An arginine on a loop of the target, a bacterial nucleotidyltransferase domain-containing protein, stood beside a largely hydrophobic patch and paired with acidic side chains of a 66-residue minibinder. All structures and binding outcomes described here were computed, and none was measured.

Target sequence: MSVQGGFQIREVVDWGAGERRRRRLEAELERIVAALPQLGVRRAILFGSLARGDVGGQSDLDLIFIVDTGEPFIERCGRFYQALAPAVGMDLLVYTPAELEAMRERPFLRHALRNAKVIYEA

Starting binder: MTEEEKIEKAVEDAKEFVKDQNEVAKEFGEPALSEKSILFILRIQAGLFGLEKEGYEEVKKIFLNQ

Backbone model:
């Protein structure tokens, strides 16, 4: 006798939630990429679940922007969040080229960049 | 990896990232990461290991209590 508990209508099992989330994330990403030239972004890198291809129903956009700026780390992120007003959850890191080089060999970026995709380059 | 292993690794990696980011910030004359920035990083780290909301809350709890 097979167990069908995970497929019962009363249980919250939504086999299409990840695919619908992926399409929503991709649509928002297209809008964001179109805005990057006027925001002075030199390069944008996608990482995380969308880049890996394993989007879940609650997945966010995970992005790295490379910019020339003198702003403190947190203020850069705030500026881009305000300018982009993303309709989905977005995790954003903003580095200068020099900061990217300083961080790229450290564990976080080495891991994040393993499956990352450059999605915009000025 | 098990859920617990993912949580443990995410906390460990977040600690390393905060340390590395603060070292680089100092090199470039920037302030150390604020609590808001740290919480943001914890969310990113949890997401990289595929953790859902409950796993993220556990990562946050462990990291902040060290």
């Amino acid at each position: 006798m097979s167990v069908q508990g995970g497929f019962q209508i009363r249980e919250v099992v939504d086999w299409g939630a990840g695919e619908r989330r992926r399409r929503r994330l991709e649509a928002e990403l297209e809008r964001i990429v179109a805005a990057l030239p006027q925001l002075g972004v030199r390069r944008a890198i996608l990482f995380g679940s969308l880049a890996r291809g394993d989007v879940g129903g609650q997945s966010d956009l995970d992005l790295i922007f490379i910019v020339d700026t003198g702003e403190p780390f947190i203020e850069r992120c705030g500026r881009f969040y305000q300018a982009l007003a993303p309709a989905v959850g977005m995790d954003l890191l903003v580095y200068t080229p020099a900061e990217l080089e300083a961080m790229r060999e450290r564990p976080f970026l080495r891991h994040a960049l393993r499956n990352a995709k450059v999605i915009y380059e000025a | 990896m098990t859920e617990e292993e993912k949580i443990e690794k995410a906390v460990e990696d977040a600690k390393e990232f905060v340390k590395d980011q603060n070292e680089v910030a100092k090199e470039f004359g920037e302030p150390a990461l604020s609590e808001k920035s740290i919480l943001f990083i914890l969310r990113i780290q949890a997401g990289l290991f595929g953790l859902e909301k409950e796993g993220y809350e556990e990562v946050k709890k462990i990291f902040l209590n060290q």

That arginine, Arg106, formed salt bridges with Asp20 and Glu23 in the binder's first helix. The same helix laid Phe17, Val24 and Phe28 across the surface around target Met103, while the second helix reached target Phe47, Tyr81 and Asp91. Each variant was made from the parent sequence, the best design at that point, and compared with it.

The swap p.Glu30Gln improved predicted binding. In the loop after the binder's first helix, Glu30 had formed a salt bridge with target Arg76 but also sat near the like charge of target Glu99. Glutamine instead hydrogen-bonded to the backbone of target Gly70, and binder Val24 gained contact with Glu99. A neutral amide probably relieved repulsion while keeping a polar anchor. This variant became the parent sequence.

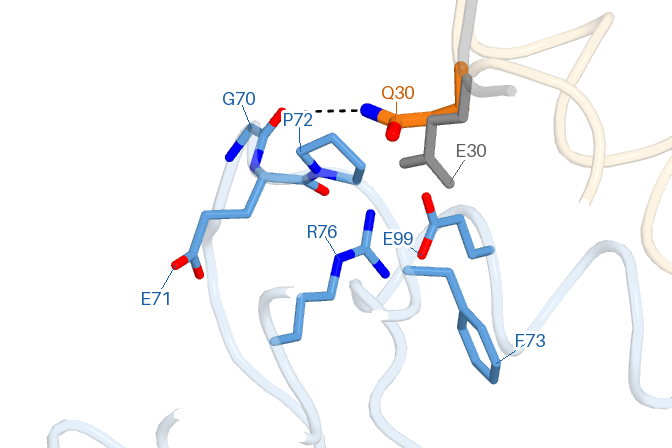
The p.Glu30Gln swap, with the old side chain in gray, the new one in orange, and target residues including Gly70, Arg76 and Glu99 in blue. Each close-up shows one of several predicted models, with close polar atoms joined by dashes; the description keeps to bonds found in a majority of the models.

With p.Asp20Met and p.Ile44Asn, the design ranked far lower and could not be placed reliably on the target. Binder Asp20 had paired with target Arg106, and Ile44, in the second helix, had rested against target Asp91, Leu93 and Phe108. Losing either the charge or the hydrophobic surface could have been responsible.

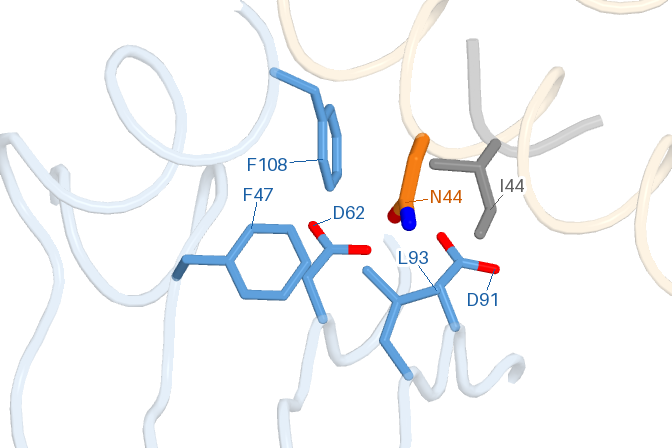
The p.Ile44Asn swap near target Asp91, Leu93 and Phe108.

The variant p.Pro31Trp was strongly disfavored by the calculation. The binder's loop proline had lain against target Pro72, whereas tryptophan left the binding arrangement uncertain. Proline restricts the backbone, so a bulky replacement may have disturbed both the loop's shape and its fit.

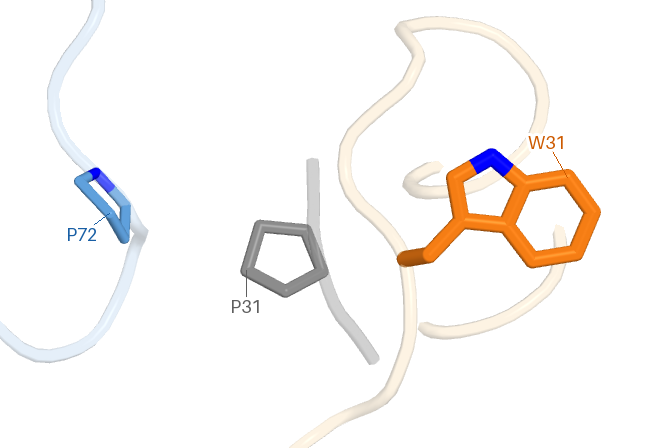
The p.Pro31Trp swap beside target Pro72.

Together, p.Phe17Ile and p.Gln21Ile greatly reduced predicted binding. In the binder's first helix, Phe17 had contacted target Met103 and Phe108, and Gln21 had hydrogen-bonded to target Tyr95. Isoleucine offers neither an aromatic face nor a polar group, but no dependable complex emerged to suggest which loss mattered.

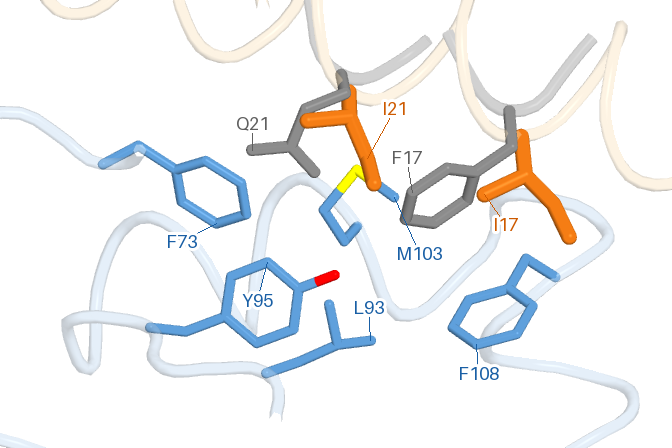
The p.Phe17Ile and p.Gln21Ile swaps with target Tyr95, Met103 and Phe108.

Combining p.Phe17Val with p.Leu48Asn put the design far behind in the prediction, with its placement unresolved. Binder Phe17 and Leu48 had converged on target Phe108 from different helices. Shortening one and making the other polar plausibly stripped hydrophobic cover from that ring.

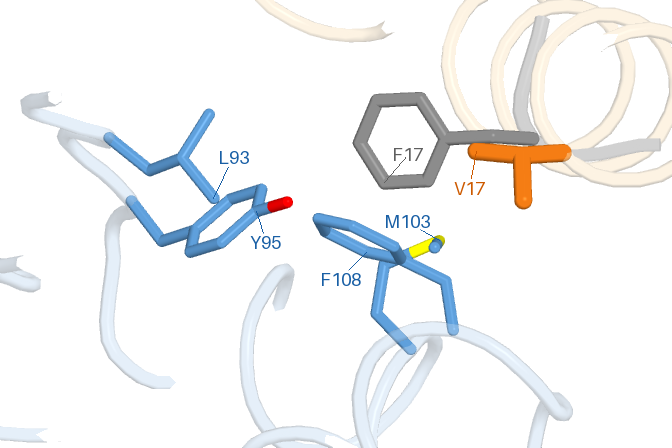
The p.Phe17Val swap facing target Leu93, Met103 and Phe108.

The variant carrying p.Glu16Val and p.Asp20Ala ranked much lower. Both first-helix positions kept their neighbors, valine against target Pro107 and alanine against target Met103 and Arg106. However, Asp20's salt bridge to Arg106 was gone, as was binder Gln30's hydrogen bond to target Gly70. Packing alone apparently could not replace those polar interactions.

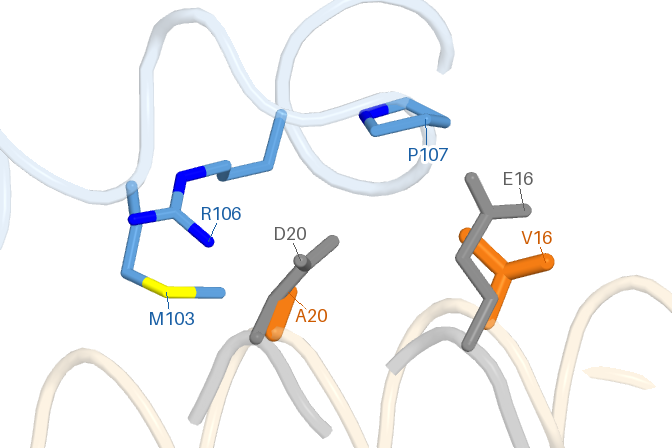
The p.Glu16Val and p.Asp20Ala swaps beside target Met103, Arg106 and Pro107.

After p.Glu27Lys, predicted binding was essentially unchanged. This first-helix glutamate had only grazed target Ala102, and lysine found no lasting partner, suggesting a peripheral position. Binder Gln21 gained packing against target Tyr95, and binder Lys36 against target Ile74, without evident benefit. The parent sequence was retained.

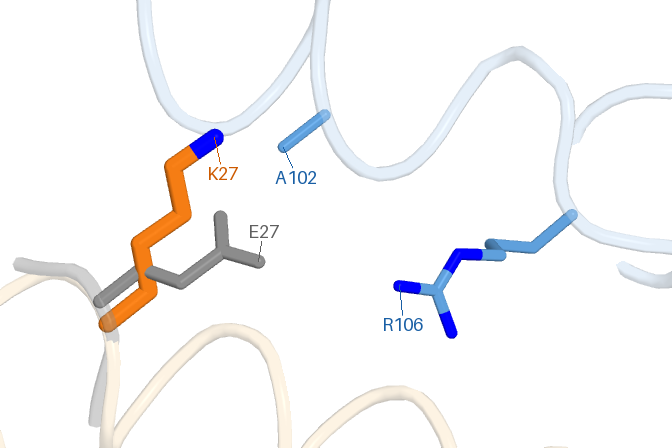
The p.Glu27Lys swap near target Ala102 and Arg106.

The swaps p.Gln21Leu and p.Glu23Asp reduced predicted binding. The shorter acid at binder position 23 still paired with target Arg106. Leucine met target Phe73 and Met103 but gave up glutamine's hydrogen bond to target Tyr95, which seemed the likelier cost, although the swaps were not separated.

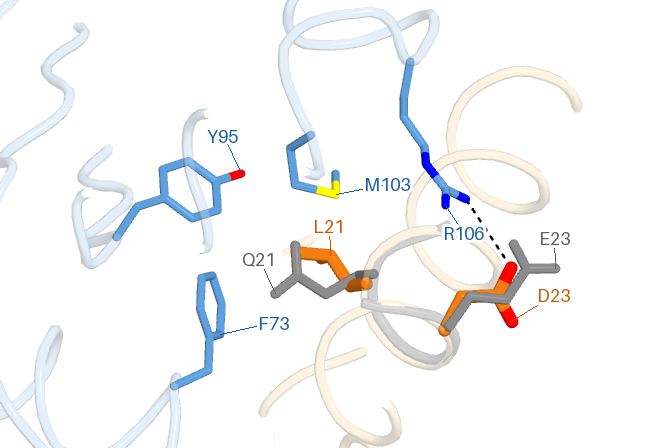
The p.Gln21Leu and p.Glu23Asp swaps with target Phe73, Tyr95, Met103 and Arg106.

Pairing p.Glu27Trp with p.Phe28Ser was heavily disfavored, and the calculation yielded no trustworthy complex. Binder Glu27 had hardly engaged the target, but Phe28 had covered Ala98 and Glu99 on a target helix. A small polar serine probably could not supply that cover, though the added tryptophan may also have interfered.

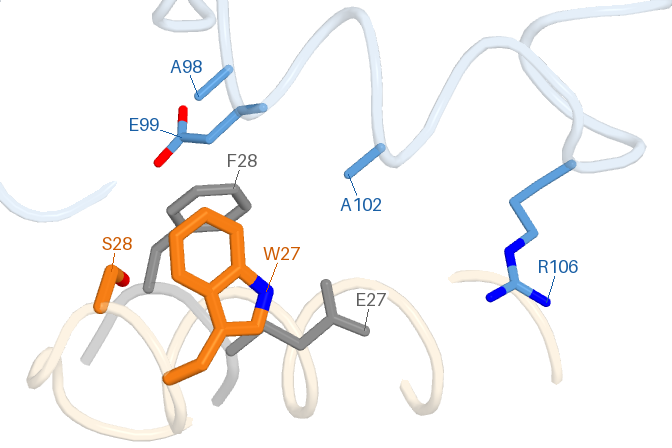
The p.Glu27Trp and p.Phe28Ser swaps alongside target Ala98, Glu99 and Ala102.

A variant with p.Phe28Trp and p.Ile44Tyr came out far behind in the prediction and lacked a well-defined binding position. The swaps enlarged binder side chains already in contact, Phe28 at target Ala98 and Glu99, and Ile44 at target Asp91, Leu93 and Phe108. Crowding at either site was a possible cause.

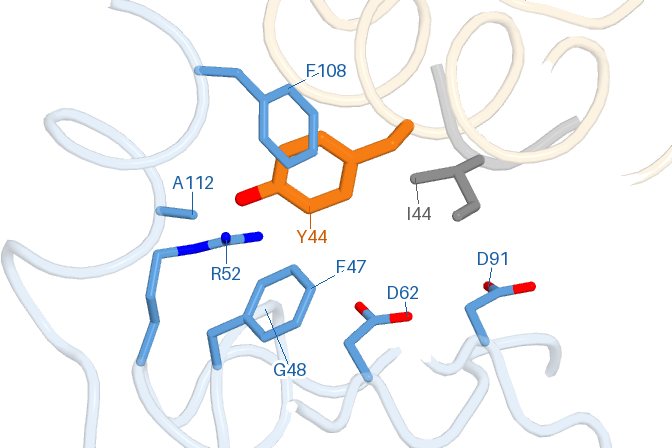
The p.Ile44Tyr swap among target Phe47, Asp62, Asp91 and Phe108.

With p.Gln30Ile and p.Leu48Trp, the design ranked lower. Isoleucine lost the loop's hydrogen bond to target Gly70 and merely brushed the surface. Tryptophan kept leucine's contact with target Phe108 and added target Phe47 and Ala112. Binder Gln21 also reached target Phe73, but binder Ile44 left target Leu93. The added packing apparently did not offset the losses.

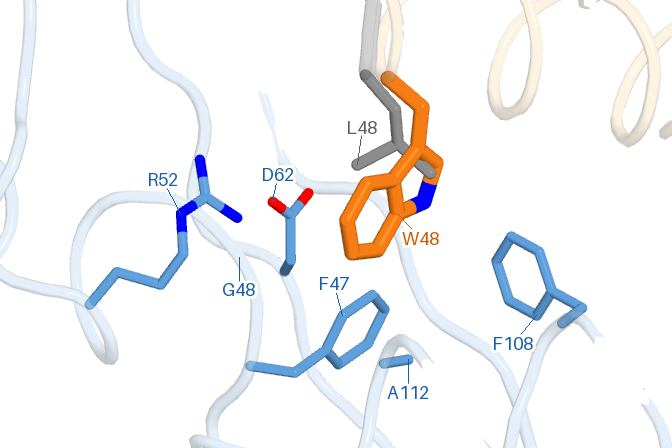
The p.Leu48Trp swap near target Phe47, Phe108 and Ala112.

On its own, p.Pro31Phe reduced predicted binding. Phenylalanine did not maintain proline's contact with target Pro72. Binder Gln30 also lost its bond to target Gly70, and binder Val24 its contact with target Glu99. Together with the tryptophan result, this suggested that proline held the loop in a useful shape.

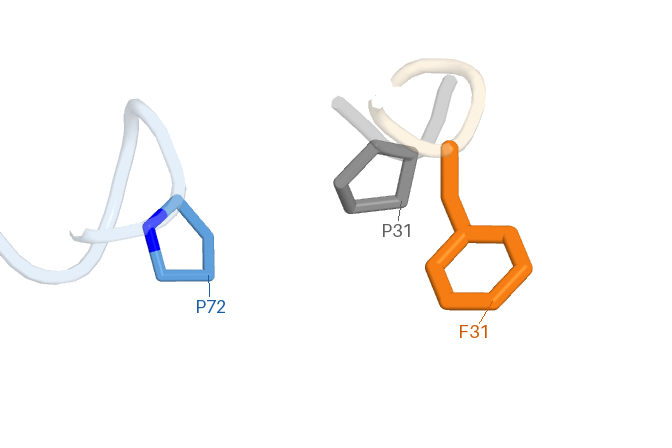
The p.Pro31Phe swap next to target Pro72.

The combination of p.Gln21Asn and p.Val24Ile was disfavored by the calculation. Asparagine, a methylene shorter than glutamine, only skimmed target Tyr95 and no longer hydrogen-bonded to it. Isoleucine retained valine's contacts with target Ala102 and Met103 but not Glu99. Either the amide's shorter reach or the altered packing could have mattered.

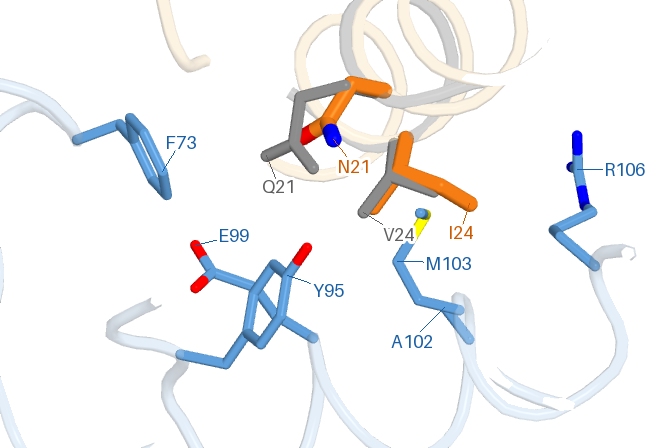
The p.Gln21Asn and p.Val24Ile swaps with target Tyr95, Glu99, Ala102 and Met103.

When p.Gln21Tyr accompanied p.Val24Ile, predicted binding fell sharply and no reliable arrangement was found. Since the previous variant also carried binder Ile24, the steeper drop pointed to tyrosine, perhaps too bulky for the space where glutamine had met target Tyr95.

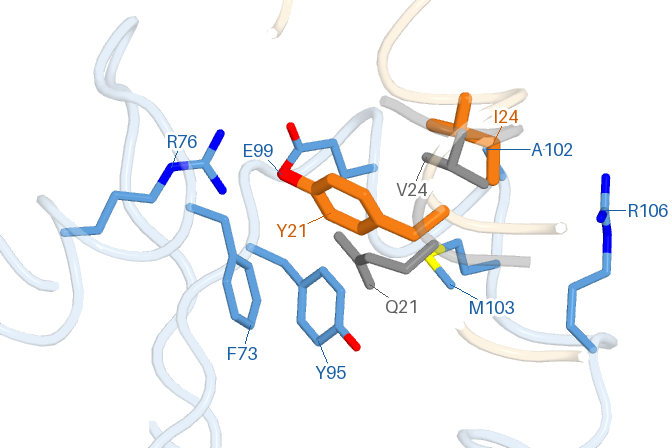
The p.Gln21Tyr and p.Val24Ile swaps near target Phe73, Tyr95 and Met103.

The variant carrying p.Glu27Gln and p.Gly47Ser ranked far higher. Binder position 27 still only grazed target Ala102. In the second helix, where glycine had lacked a steady partner, serine hydrogen-bonded to target Asp60 and Asp91. Binder Gln21 also gained packing against target Phe73 and Tyr95, and binder Phe28 against Ala102. A small hydroxyl donor suits carboxylates, making serine the likelier contributor, though it was never tested alone. Both swaps entered the parent sequence.

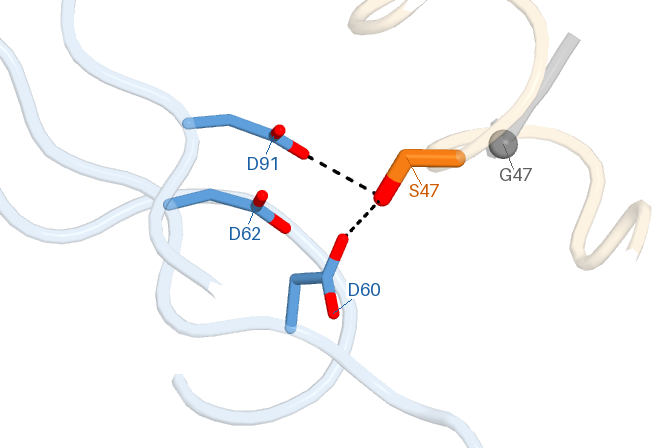
The p.Gly47Ser swap facing target Asp60, Asp62 and Asp91.

The swap p.Phe28Asn greatly reduced predicted binding. The binder's ring had spanned target Ala98, Glu99 and Ala102, and with asparagine the complex could not be modelled with confidence. This variant isolated position 28, supporting the idea that this helical surface needed a broad nonpolar partner.

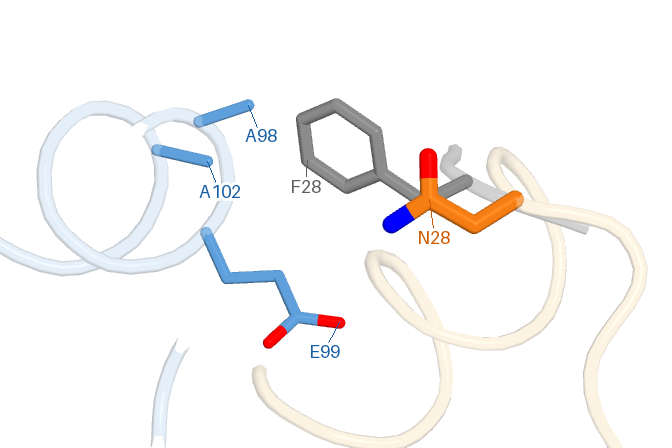
The p.Phe28Asn swap beside target Ala98, Glu99 and Ala102.

Together, p.Phe17Leu and p.Arg43Lys left predicted binding about the same. Lysine preserved the second helix's salt bridge to target Asp91. Leucine kept contact with target Phe108 but not Leu93 or Met103, and binder Gln21 lost target Phe73. The contacts did not explain why those losses cost so little. Neither swap was carried forward.

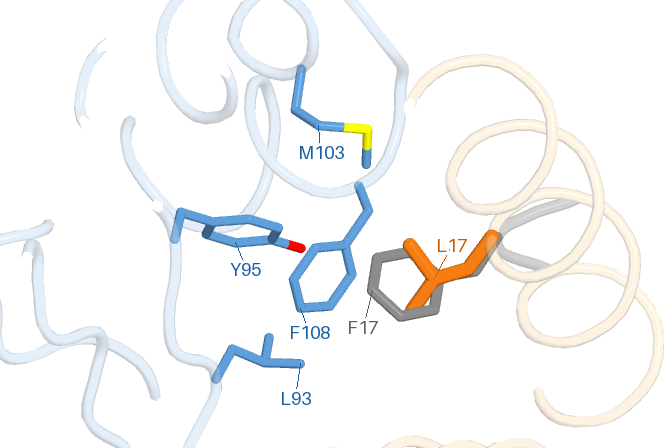
The p.Phe17Leu swap with target Leu93, Met103 and Phe108.

The variant p.Ser37Thr came out behind in the prediction. Serine, in the binder's second helix, had lightly touched target Ile74. Threonine settled against both Ile74 and Phe73 of the target, while binder Leu33 lost its contact with Phe73. The extra methyl group may have displaced a better interaction.

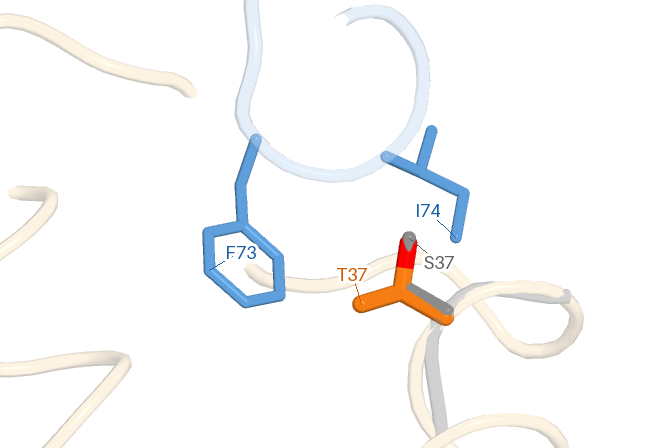
The p.Ser37Thr swap alongside target Phe73 and Ile74.

With p.Phe40Tyr and p.Asn65Ser, predicted binding improved. In the second helix, tyrosine kept phenylalanine's contacts with target Ile74, Cys77 and Tyr81, added target Phe73, and hydrogen-bonded to Tyr81 and the backbone of target Leu92. Binder position 65, in the third helix, had no steady target contact before or after. The new hydroxyl at position 40 was therefore the more plausible cause, although no variant isolated it. Both swaps were kept.

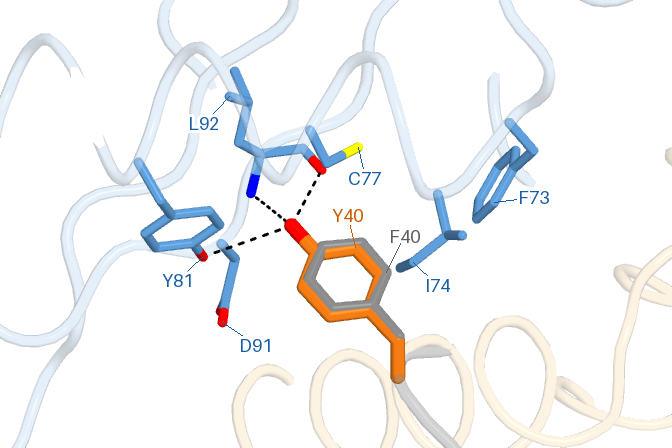
The p.Phe40Tyr swap among target Phe73, Ile74, Cys77, Tyr81 and Leu92.

That variant was the best overall, carrying p.Glu27Gln, p.Glu30Gln, p.Phe40Tyr, p.Gly47Ser and p.Asn65Ser. It ranked far above the starting binder, and its interface was predicted with confidence.

Final binder: MTEEEKIEKAVEDAKEFVKDQNEVAKQFGQPALSEKSILYILRIQASLFGLEKEGYEEVKKIFLSQ

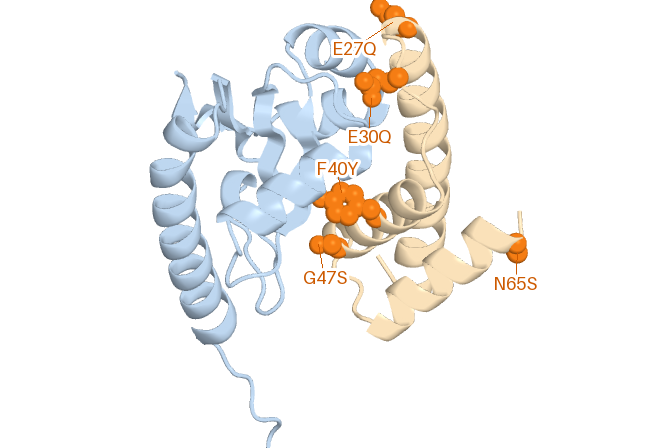
The final complex, with the target in pale blue, the binder in pale orange, and side chains that differ from the start as orange spheres.

The predictions favored a closely fitted hydrophobic face on the binder: Phe17, Ile44 and Leu48 around target Leu93 and Phe108, and Val24 and Phe28 along the target helix from Ala98 to Met103. Leucine was tolerated at position 17, whereas variants with isoleucine or valine there fared badly, each alongside another swap.

Around that face, they favored polar groups matched to particular partners. These were an acid at binder position 20, accompanied by another at 23, for target Arg106; glutamine at 21 for target Tyr95; neutral glutamine at 30 for the target's Gly70 backbone; and arginine or lysine at 43 for target Asp91. The best design also placed hydroxyls within reach of polar target atoms, with Ser47 at target Asp60 and Asp91, and Tyr40 at target Tyr81 and the Leu92 backbone.

Single swaps argued against aromatic replacements for binder Pro31, asparagine at 28 and threonine at 37. Paired swaps argued, less directly, against removing the charge at 20, replacing Gln21, or putting asparagine or a large aromatic at 44 or 48. Overall, the calculation favored adding hydrogen bonds while preserving existing packing, and extra bulk alone brought no predicted gain.